Client: Which surface of the target, an HNH endonuclease from Bacteroides, does the starting nanobody cover? The sequences, numbered sequentially along each chain, are these.
Target: MKVKNINGPENYYYPKGCKSWIEFWEKKKKPIQLVINCPACNTTIRQDKVEAAHVHKAEGKDNAEYIVPVCEHCSTRDSIYSVKDSLLLAVPE
Starting design: QVQLQESGGGLVQAGGSLRLSCAASGSTDYIFSMGWYRQAPGKQREFVAISHRPYKGYAGSVKGRFTISRDNAKNTVYLQMNSLEPEDTAVYYCNVVTREGRYWGQGTQVTVSA

The predicted pose of the binder on its target:
């Protein structure tokens, strides 16, 4: 899935009952393995340095917001990048 | 493509209140978030408040005194500023995030006198 970052102040709000967007992603996805390679750039990521990027789908008219675990660099990039669809988690409205 | 019109700034005495408004217009396909930043003379621009769908966030220095609200039908964000202190004196900037990017207003001056 091609996505683009929604660039805003990501660290000032979290879902109710969570301390971070990564915690929310983990609770909802219940992954067998933690993200250890960035799905966007394949860079190895320390477990405590995984960022939840807030993204929209780059193509089509879907205005839904998603989160995806990526490295710090990819969480702030201005370009379109690709990630596996299974890693996208829709943000509740 | 997006034009931002800020209003509501001015001069107020310490302890007073102001309400800022920012209306977004133009080619607004979809607005993800609306928020406020401020810049005092000689300082870096700093975050104040954000409205992002059901979520709201505040800088620690304004929490409990400032309230952000958003009227999605009008593409307008408001900042209710209560219990103002001289340290709140700054130019306040509206910020809007869309599918195409991040947009800034021209700023509105808020001055809080002792």
């Amino acid at each position: 899935m091609k996505v683009k970052n929604i660039n805003g102040p990501e660290n000032y709000y979290y879902p109710k009952g969570c301390k971070s967007w990564i915690e929310f992603w983990e609770k909802k996805k219940k992954p067998i393995q933690l993200v250890i390679n960035c799905p966007a750039c394949n860079t190895t990521i320390r477990q405590d340095k995984v960022e939840a990027a807030h993204v929209h789908k780059a193509e089509g008219k879907d205005n839904a917001e998603y989160i995806v675990p990526v490295c710090e660099h990819c969480s702030t990039r201005d370009s379109i990048y690709s990630v596996k669809d299974s890693l996208l988690l829709a943000v509740p409205e | 493509q997006v034009q931002l019109q800020e209003s509501g700034g001015g001069l107020v005495q310490a302890g007073g209140s102001l309400r800022l408004s920012c209306a977004a217009s133009g080619s607004t396909d979809y607005i993800f978030s609306m928020g406020w930043y401020r810049q005092a003379p000689g300082k870096q621009r700093e975050f104040v408040a954000i409205s992002h769908r059901p979520y709201k966030g505040y800088a620690g220095s304004v929490k409990g005194r400032f309230t952000i609200s958003r009227d999605n039908a009008k593409n307008t964000v408001y900042l209710q500023m209560n219990s103002l202190e001289p340290e709140d004196t700054a130019v306040y900037y509206c910020n809007v995030v869309t599918r195409e990017g991040r947009y800034w207003g021209q700023g509105t001056q808020v001055t809080v006198s002792a």

Consultant: It covers a mostly loop-built face that mixes greasy, aromatic and acidic patches. Ile6, Pro9, Tyr12, Tyr13 and Trp21 of the target form the greasy and aromatic part. His56 to Glu65 add polar groups and negative charge, and Pro92 and Glu93 form a further edge. The binder's CDR1 reaches Ile6, His56 and Asn63, its CDR2 lies over Tyr13, Trp21 and the Pro92 edge, and Arg99 in CDR3 bonds with the stretch from His56 to Asn63. Both the structures and the effects described here come from a prediction model, not from measurement, and real binding may differ.

Client: The first variant carries Y30D in CDR1 with Y55D and G57H in CDR2. What happens?

Consultant: Predicted affinity decreases sharply, so the starting design remains the working design. Before the change, Tyr30 packs against the target's Asn63, Tyr55 lies against Tyr13 and Trp21, and Gly57 only grazes Tyr12 and Tyr13. The variant gives no pose that can be trusted, so it has no new contacts to read. A likely factor is that small, charged aspartate cannot replace tyrosine's aromatic surface, though the three mutations are not separated.

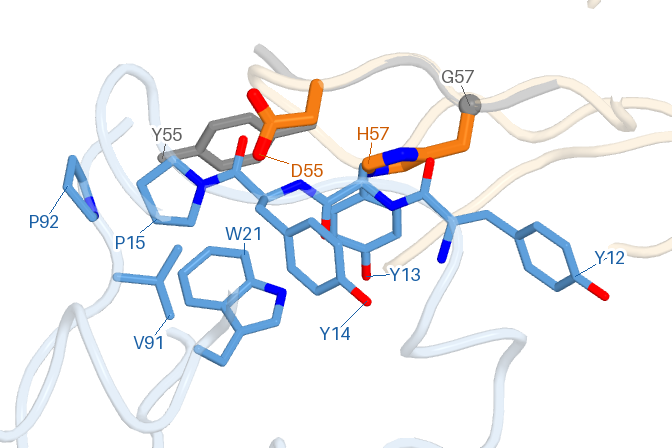
Y55D and G57H laid onto the earlier pose, near the target's Tyr13, Trp21 and Pro92; old side chains are gray, new ones orange and target residues blue. These views use one predicted model apiece and draw its polar contacts as dashes; the text counts only contacts that most of the models share.

Client: Next come H52R in CDR2 and E100A and R102K in CDR3. What is the effect?

Consultant: The predicted effect is positive, and all three mutations enter the working design. His52 packs on and hydrogen-bonds with the target's Tyr13 and Glu65. Arg52 keeps the bond to Tyr13, adds salt bridges to Glu10 and Glu65, packs on Ile6, and hydrogen-bonds to the backbone of Asn7. Glu100 and Arg102 have only marginal contacts, and their replacements add nothing notable. Positive charge near two glutamates probably helps, but the other two mutations may contribute.

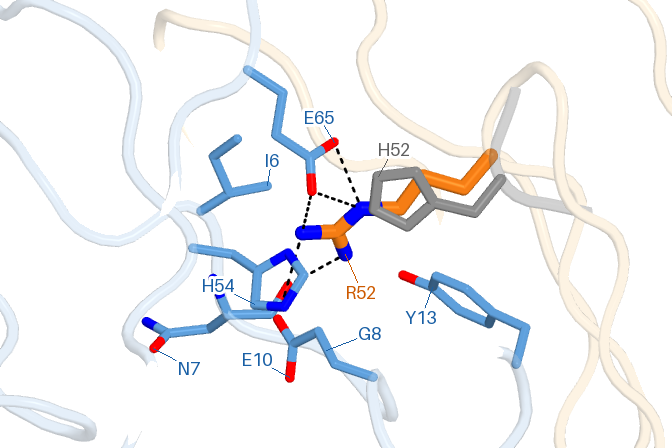
H52R beside the target's Ile6, Glu10, Tyr13 and Glu65.

Client: How does a variant with P54K, K56I and G57A, all in CDR2, fare?

Consultant: Badly: the predicted effect is strongly negative, and the working design is unchanged. Pro54 starts out packed on the target's Pro92 and Glu93, while Lys56 and Gly57 make only slight contact with Tyr12 and Tyr13. With all three replaced, the model finds no dependable placement. The earlier contacts do not explain so large a drop.

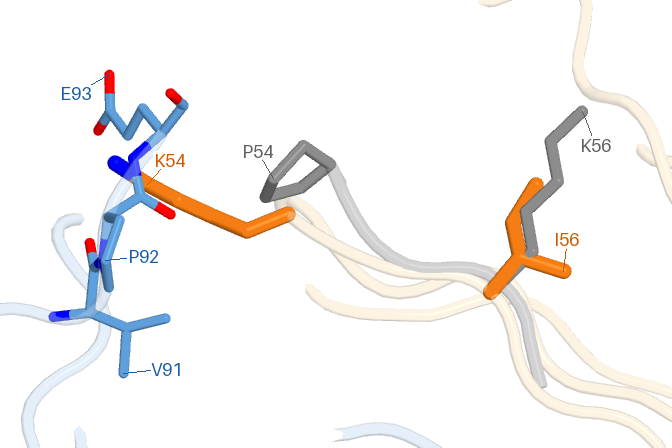
P54K and K56I laid onto the earlier pose, near the target's Val91, Pro92 and Glu93.

Client: What about Y30R in CDR1 with I50V and G57A in CDR2?

Consultant: Predicted affinity again falls a long way, and nothing is carried forward. Tyr30 packs on the target's Asn63, Ile50 on Pro9 and Tyr13, and Gly57 sits at the margin of Tyr12 and Tyr13. No reliable pose emerges for the variant. Valine is smaller than isoleucine and arginine is not aromatic, so lost packing is a possible reason, but the blame cannot be divided.

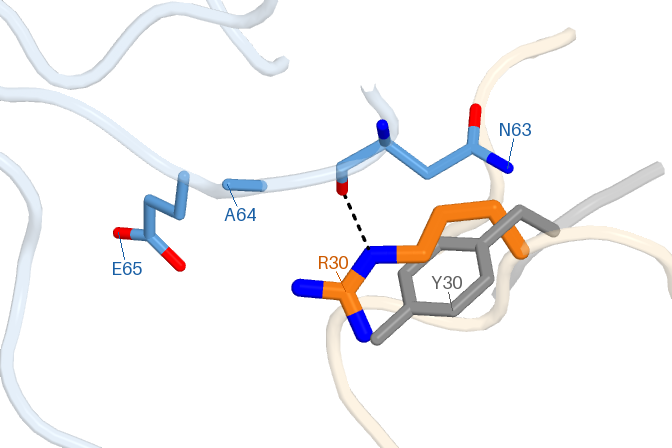
Y30R near the target's Asn63, Ala64 and Glu65.

Client: And F32L in CDR1 with K56R and Y58K in CDR2?

Consultant: A large decrease in predicted affinity, so the working design stays put. Phe32 is the main contact here, packing on the target's Ile6 and His56; Lys56 and Tyr58 touch the tyrosines only lightly. The variant's position cannot be modelled with confidence. Leucine stays greasy but lacks an aromatic ring, which may matter beside His56, though the other two mutations could be responsible.

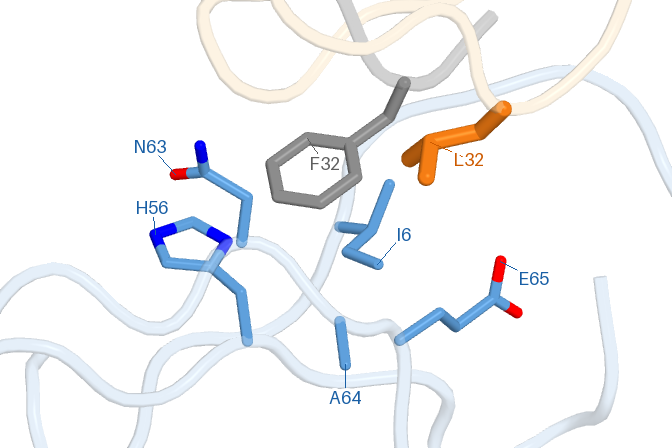
F32L near the target's Ile6, His56 and Asn63.

Client: Consider G57A and A59I, both in CDR2. Does the prediction move?

Consultant: It does: predicted affinity increases, and both mutations join the working design. Gly57 has only a faint contact with the target's Tyr12 and Tyr13, whereas Ala57 packs on both. Residue 59 stays at the edge of Tyr12 before and after, and Ile50 gives up its packing on Tyr13. The added methyl group at 57 plausibly fills space against the two rings. A59I is not tested apart from it.

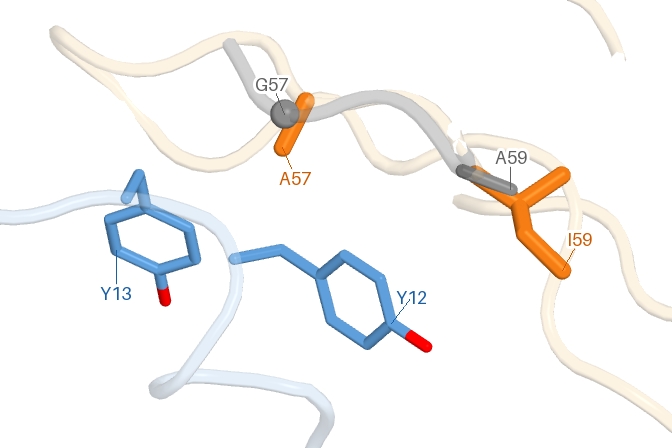
G57A and A59I beside the target's Tyr12 and Tyr13.

Client: The next variant has R53N, Y55F and I59T in CDR2. What is predicted?

Consultant: The predicted effect is negative, though not drastic, and the working design is kept. Arg53 has a weak contact with the target's Glu93 that Asn53 loses. Phe55 still packs on Tyr13 and Trp21 and also gains Val91, while residue 59 remains marginal at Tyr12. The contacts therefore do not account clearly for the decline; the lost positive charge near Glu93 is one possibility.

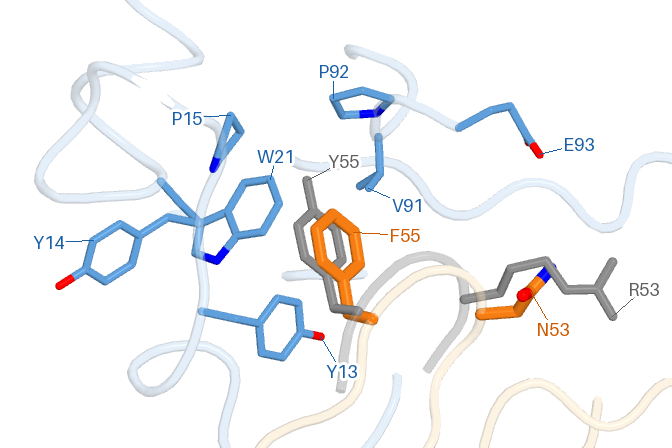
Y55F and R53N near the target's Tyr13, Trp21, Val91 and Glu93.

Client: What do R53G, P54K and K56I do together in CDR2?

Consultant: Predicted affinity increases, so the working design now takes in Gly53, Lys54 and Ile56. Arg53's weak contact with the target's Glu93 disappears, and residue 56 has no steady contact either way. Pro54 packs on Glu93 in the design being changed; Lys54 packs on both Pro92 and Glu93. A long, positive side chain suits an acidic edge, which may explain the gain. P54K and K56I appear earlier in a variant that fares badly, so their effect seems to depend on the surrounding loop.

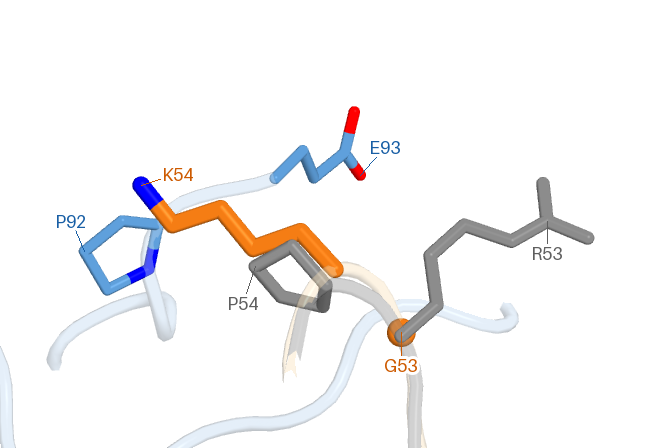
P54K and R53G near the target's Pro92 and Glu93.

Client: Now Y30N in CDR1 with R52G in CDR2?

Consultant: Here the predicted effect is strongly negative, and the working design does not change. Tyr30 packs on the target's Asn63. Arg52 holds salt bridges to Glu10 and Glu65, along with hydrogen bonds to Tyr13 and the backbone of Asn7. The model no longer commits to a binding position once both are replaced. Glycine has no side chain to supply those charged contacts, a probable but unisolated cause.

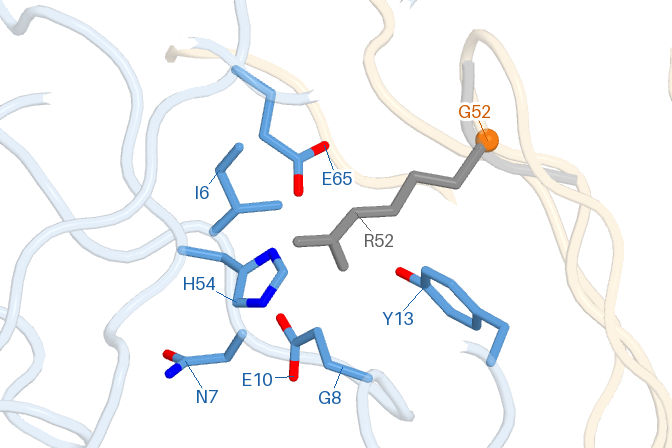
R52G laid onto the earlier pose, near the target's Asn7, Glu10, Tyr13 and Glu65.

Client: How about Y55F in CDR2 with R99S in CDR3?

Consultant: Predicted affinity decreases greatly, leaving the working design as it is. Arg99 packs on the target's His56, and its side chain hydrogen-bonds to Asn63 and to the backbone of Lys57, Gly60 and Asp62. Ser99 keeps only a trace of contact with His56. The pose shifts: Phe55 leaves Tyr13 but holds Trp21 and gains Pro15, Val91 and Pro92, while Arg52 loses its contacts with Ile6 and Asn7. Serine is probably too short to replace arginine's reach, although Y55F is changed at the same time.

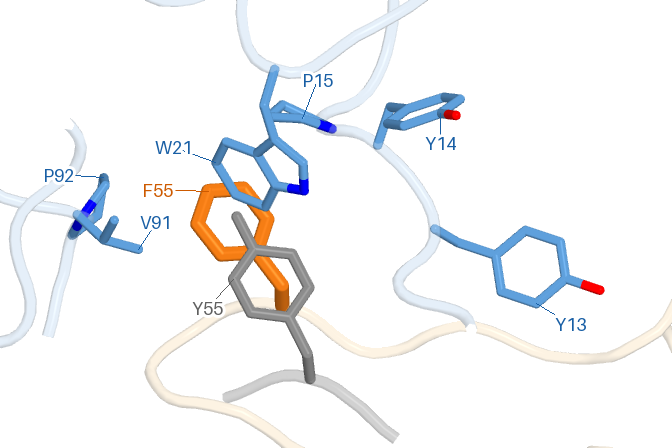
Y55F near the target's Tyr13, Trp21, Val91 and Pro92.

Client: What follows from R52Y and Y58N in CDR2 with K102R in CDR3?

Consultant: A steep drop in predicted affinity; none of the three is adopted. Tyr52 packs on the target's Ile6, Asn11, His54 and Glu65 and hydrogen-bonds with Asn11 and His54, but both of Arg52's salt bridges are gone. Asn58 gains hydrogen bonds to Tyr12. In the working design, Lys102 packs on Ile6, hydrogen-bonds with Asn7 and forms a salt bridge with Asp78; Arg102 keeps only the last of these and adds a bond to the backbone of Asn5. The new polar contacts perhaps do not repay the lost charge pairing at 52.

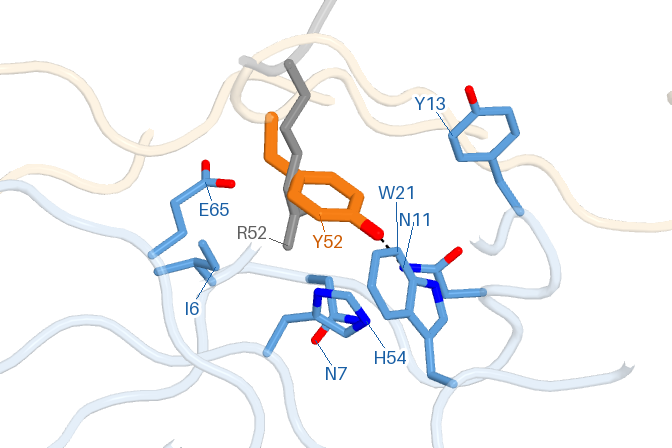
R52Y near the target's Ile6, Asn11, His54 and Glu65.

Client: And I50S with K54N, both in CDR2?

Consultant: The predicted effect is negative, and large, so Ile50 and Lys54 stay. Ser50 still packs on the target's Pro9, but Asn54 loses the steady contact that Lys54 has with Pro92 and Glu93. Elsewhere, Arg52 drops its bond to the backbone of Asn7, and Lys102 loses both Asn7 and Asp78. Tyr55 gains a hydrogen bond to the backbone of Pro92. Asparagine is shorter and uncharged, which may weaken the hold on the acidic edge, but I50S could also contribute.

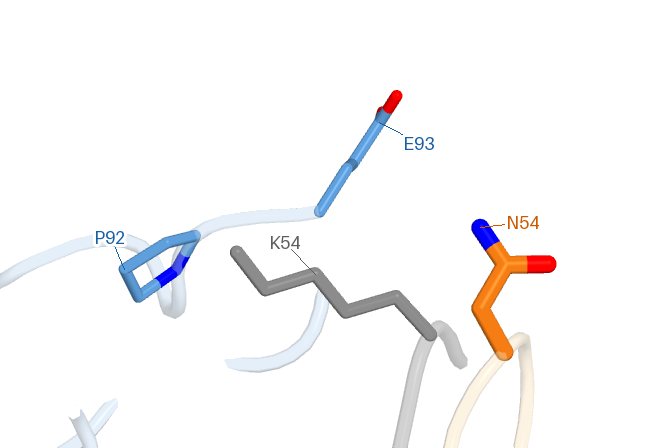
K54N near the target's Pro92 and Glu93.

Client: Suppose R52G is paired with T98N in CDR3. What then?

Consultant: Predicted affinity drops heavily, and the working design stands. Arg52 gives up its salt bridges to the target's Glu10 and Glu65, while Thr98 has only a light touch on His56 to lose. The variant's placement is too uncertain to interpret. Because Thr98 contributes so little contact, the missing arginine is the likelier cause, though not a proven one.

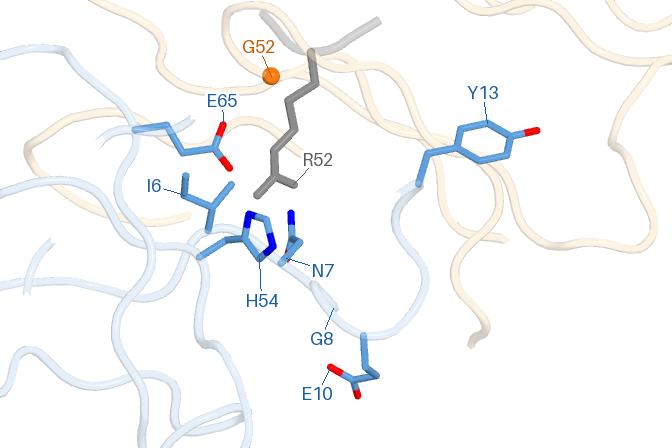
R52G near the target's Ile6, Glu10, Tyr13 and Glu65.

Client: What about Y30L in CDR1 and K54I in CDR2?

Consultant: The model predicts a large loss of affinity, and neither mutation is kept. Tyr30 packs on the target's Asn63 and Lys54 on Pro92 and Glu93; for the variant, no arrangement is convincing enough to show what replaces them. Isoleucine cannot offer a positive charge to Glu93, and leucine lacks tyrosine's polar ring. Either could matter.

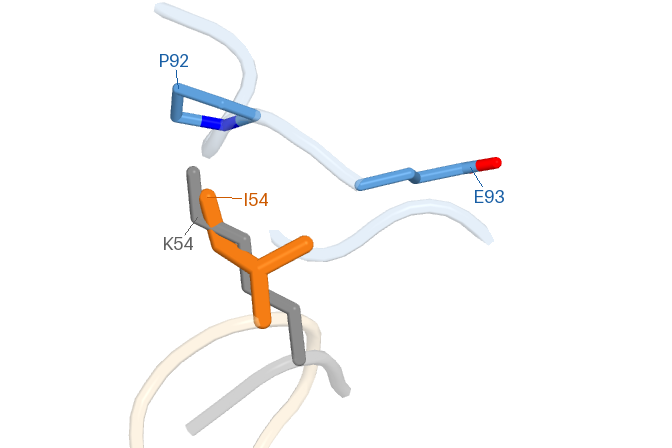
K54I near the target's Pro92 and Glu93.

Client: Next, Y30N in CDR1, R52W in CDR2 and K102T in CDR3?

Consultant: Strongly negative again in its predicted effect, so the working design persists. The three positions supply packing on the target's Asn63, salt bridges to Glu10 and Glu65, and a salt bridge to Asp78, respectively. The variant yields no pose firm enough to describe. Tryptophan and threonine carry no charge, so lost pairing with the acidic residues is a reasonable inference, shared among three mutations.

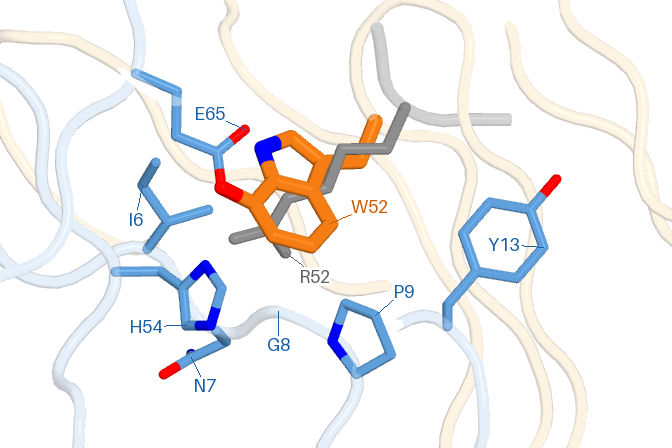
R52W near the target's Ile6, Pro9, Tyr13 and Glu65.

Client: How does G53R with A57G in CDR2 and K102Q in CDR3 turn out?

Consultant: Predicted affinity decreases, less severely than in many of the other variants, and the working design is retained. Arg53 gains salt bridges to the target's Glu65 and Glu93 and a hydrogen bond to the backbone of Asn63. Against that, Arg52 loses Glu10, Gly57 returns to faint contact with Tyr12 and Tyr13, and Gln102 packs on Asn7 but no longer pairs with Asp78. The new arginine's gains may simply be offset by the charge pairing lost elsewhere.

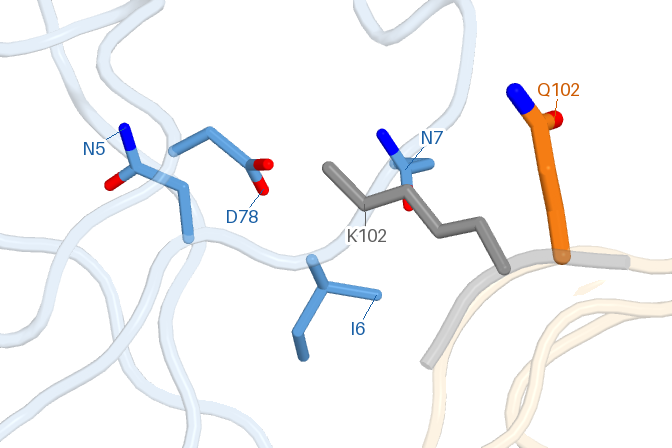
K102Q near the target's Ile6, Asn7 and Asp78.

Client: Then Y55F in CDR2 with V97N and R99V in CDR3?

Consultant: The fall in predicted affinity is large, and no mutation is carried over. Tyr55 packs on the target's Tyr13 and Trp21, Val97 on Ile6, and Arg99 bonds across the Lys57 to Asn63 stretch. The model cannot place the variant with any assurance. Valine cannot make arginine's side-chain hydrogen bonds, and polar asparagine is a poorer match for Ile6; both are plausible contributors.

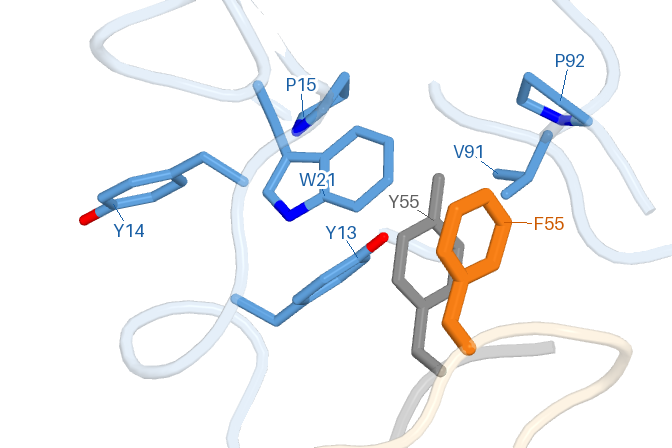
Y55F near the target's Tyr13, Trp21 and Pro92.

Client: And R52Y in CDR2 with V97Y and K102N in CDR3?

Consultant: Predicted affinity decreases by a wide margin, and the working design is unaltered. Arg52 and Lys102 pair with the target's Glu10, Glu65 and Asp78, while Val97 packs on Ile6. What the variant does instead is unclear, since its modelled position is unreliable. Two positive charges vanish at once, which probably hurts, but the bulkier Tyr97 may also play a part.

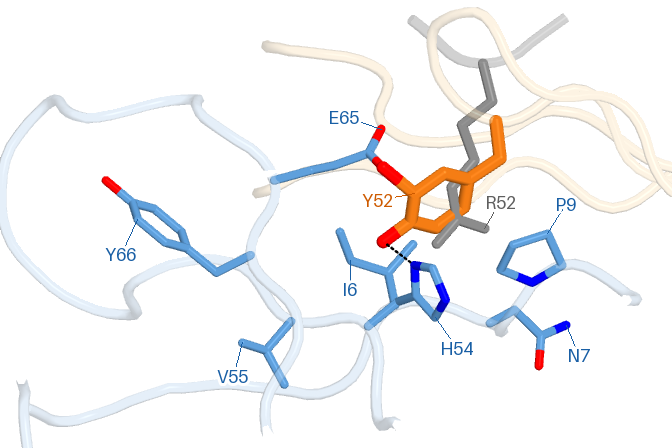
R52Y near the target's Ile6, Pro9, His54 and Glu65.

Client: Which design is best overall?

Consultant: The working design formed by R53G, P54K and K56I, on top of H52R, E100A, R102K, G57A and A59I. Its predicted affinity is far higher than that of the starting design, with moderate confidence in the modelled interface.
Best design: QVQLQESGGGLVQAGGSLRLSCAASGSTDYIFSMGWYRQAPGKQREFVAISRGKYIAYIGSVKGRFTISRDNAKNTVYLQMNSLEPEDTAVYYCNVVTRAGKYWGQGTQVTVSA

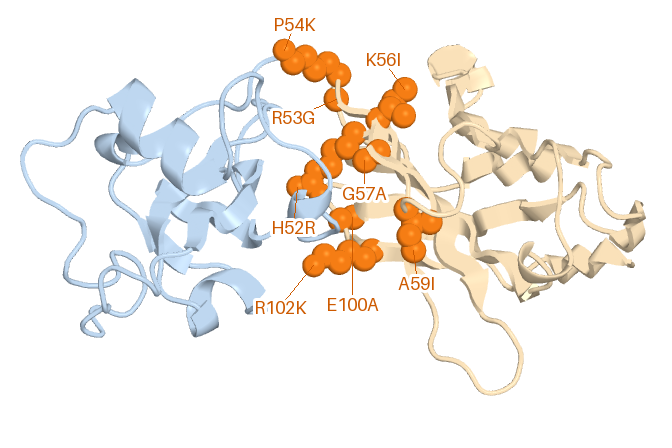
The whole complex, with the target pale blue, the binder pale orange, and the side chains that differ from the start shown as orange spheres.

Client: What does this target want from a binder?

Consultant: The predictions favor positive charge placed opposite its acidic residues. Arg52 serves Glu10 and Glu65, Lys54 the Pro92 and Glu93 edge, and Lys102 Asp78. Glycine, tyrosine and tryptophan at 52 all occur in variants with large predicted losses, as do asparagine and isoleucine at 54. At 102, even arginine appears in a losing set, so charge alone may not be enough.

Arg99 is best kept for its reach across Lys57 to Asn63; serine and valine both accompany steep declines. Greasy or aromatic side chains suit the rest: Phe32 and Val97 against Ile6, Ile50 and Phe47 against Pro9, and Tyr55 against Tyr13 and Trp21. Phe47 is never varied, and Phe55 keeps much of the packing yet never appears in an improved design. Tyr30, beside Asn63, has no successful replacement among aspartate, arginine, asparagine and leucine.

Small Ala57 fits against Tyr12 and Tyr13, although it also occurs in two failed combinations. Gly53 is preferred in the best design, and an arginine there makes new contacts without an overall gain. The things to avoid are uncharged residues at 52, 54 and 102, and short ones at 99. Since every variant combines mutations, these remain leanings for each position, not isolated effects.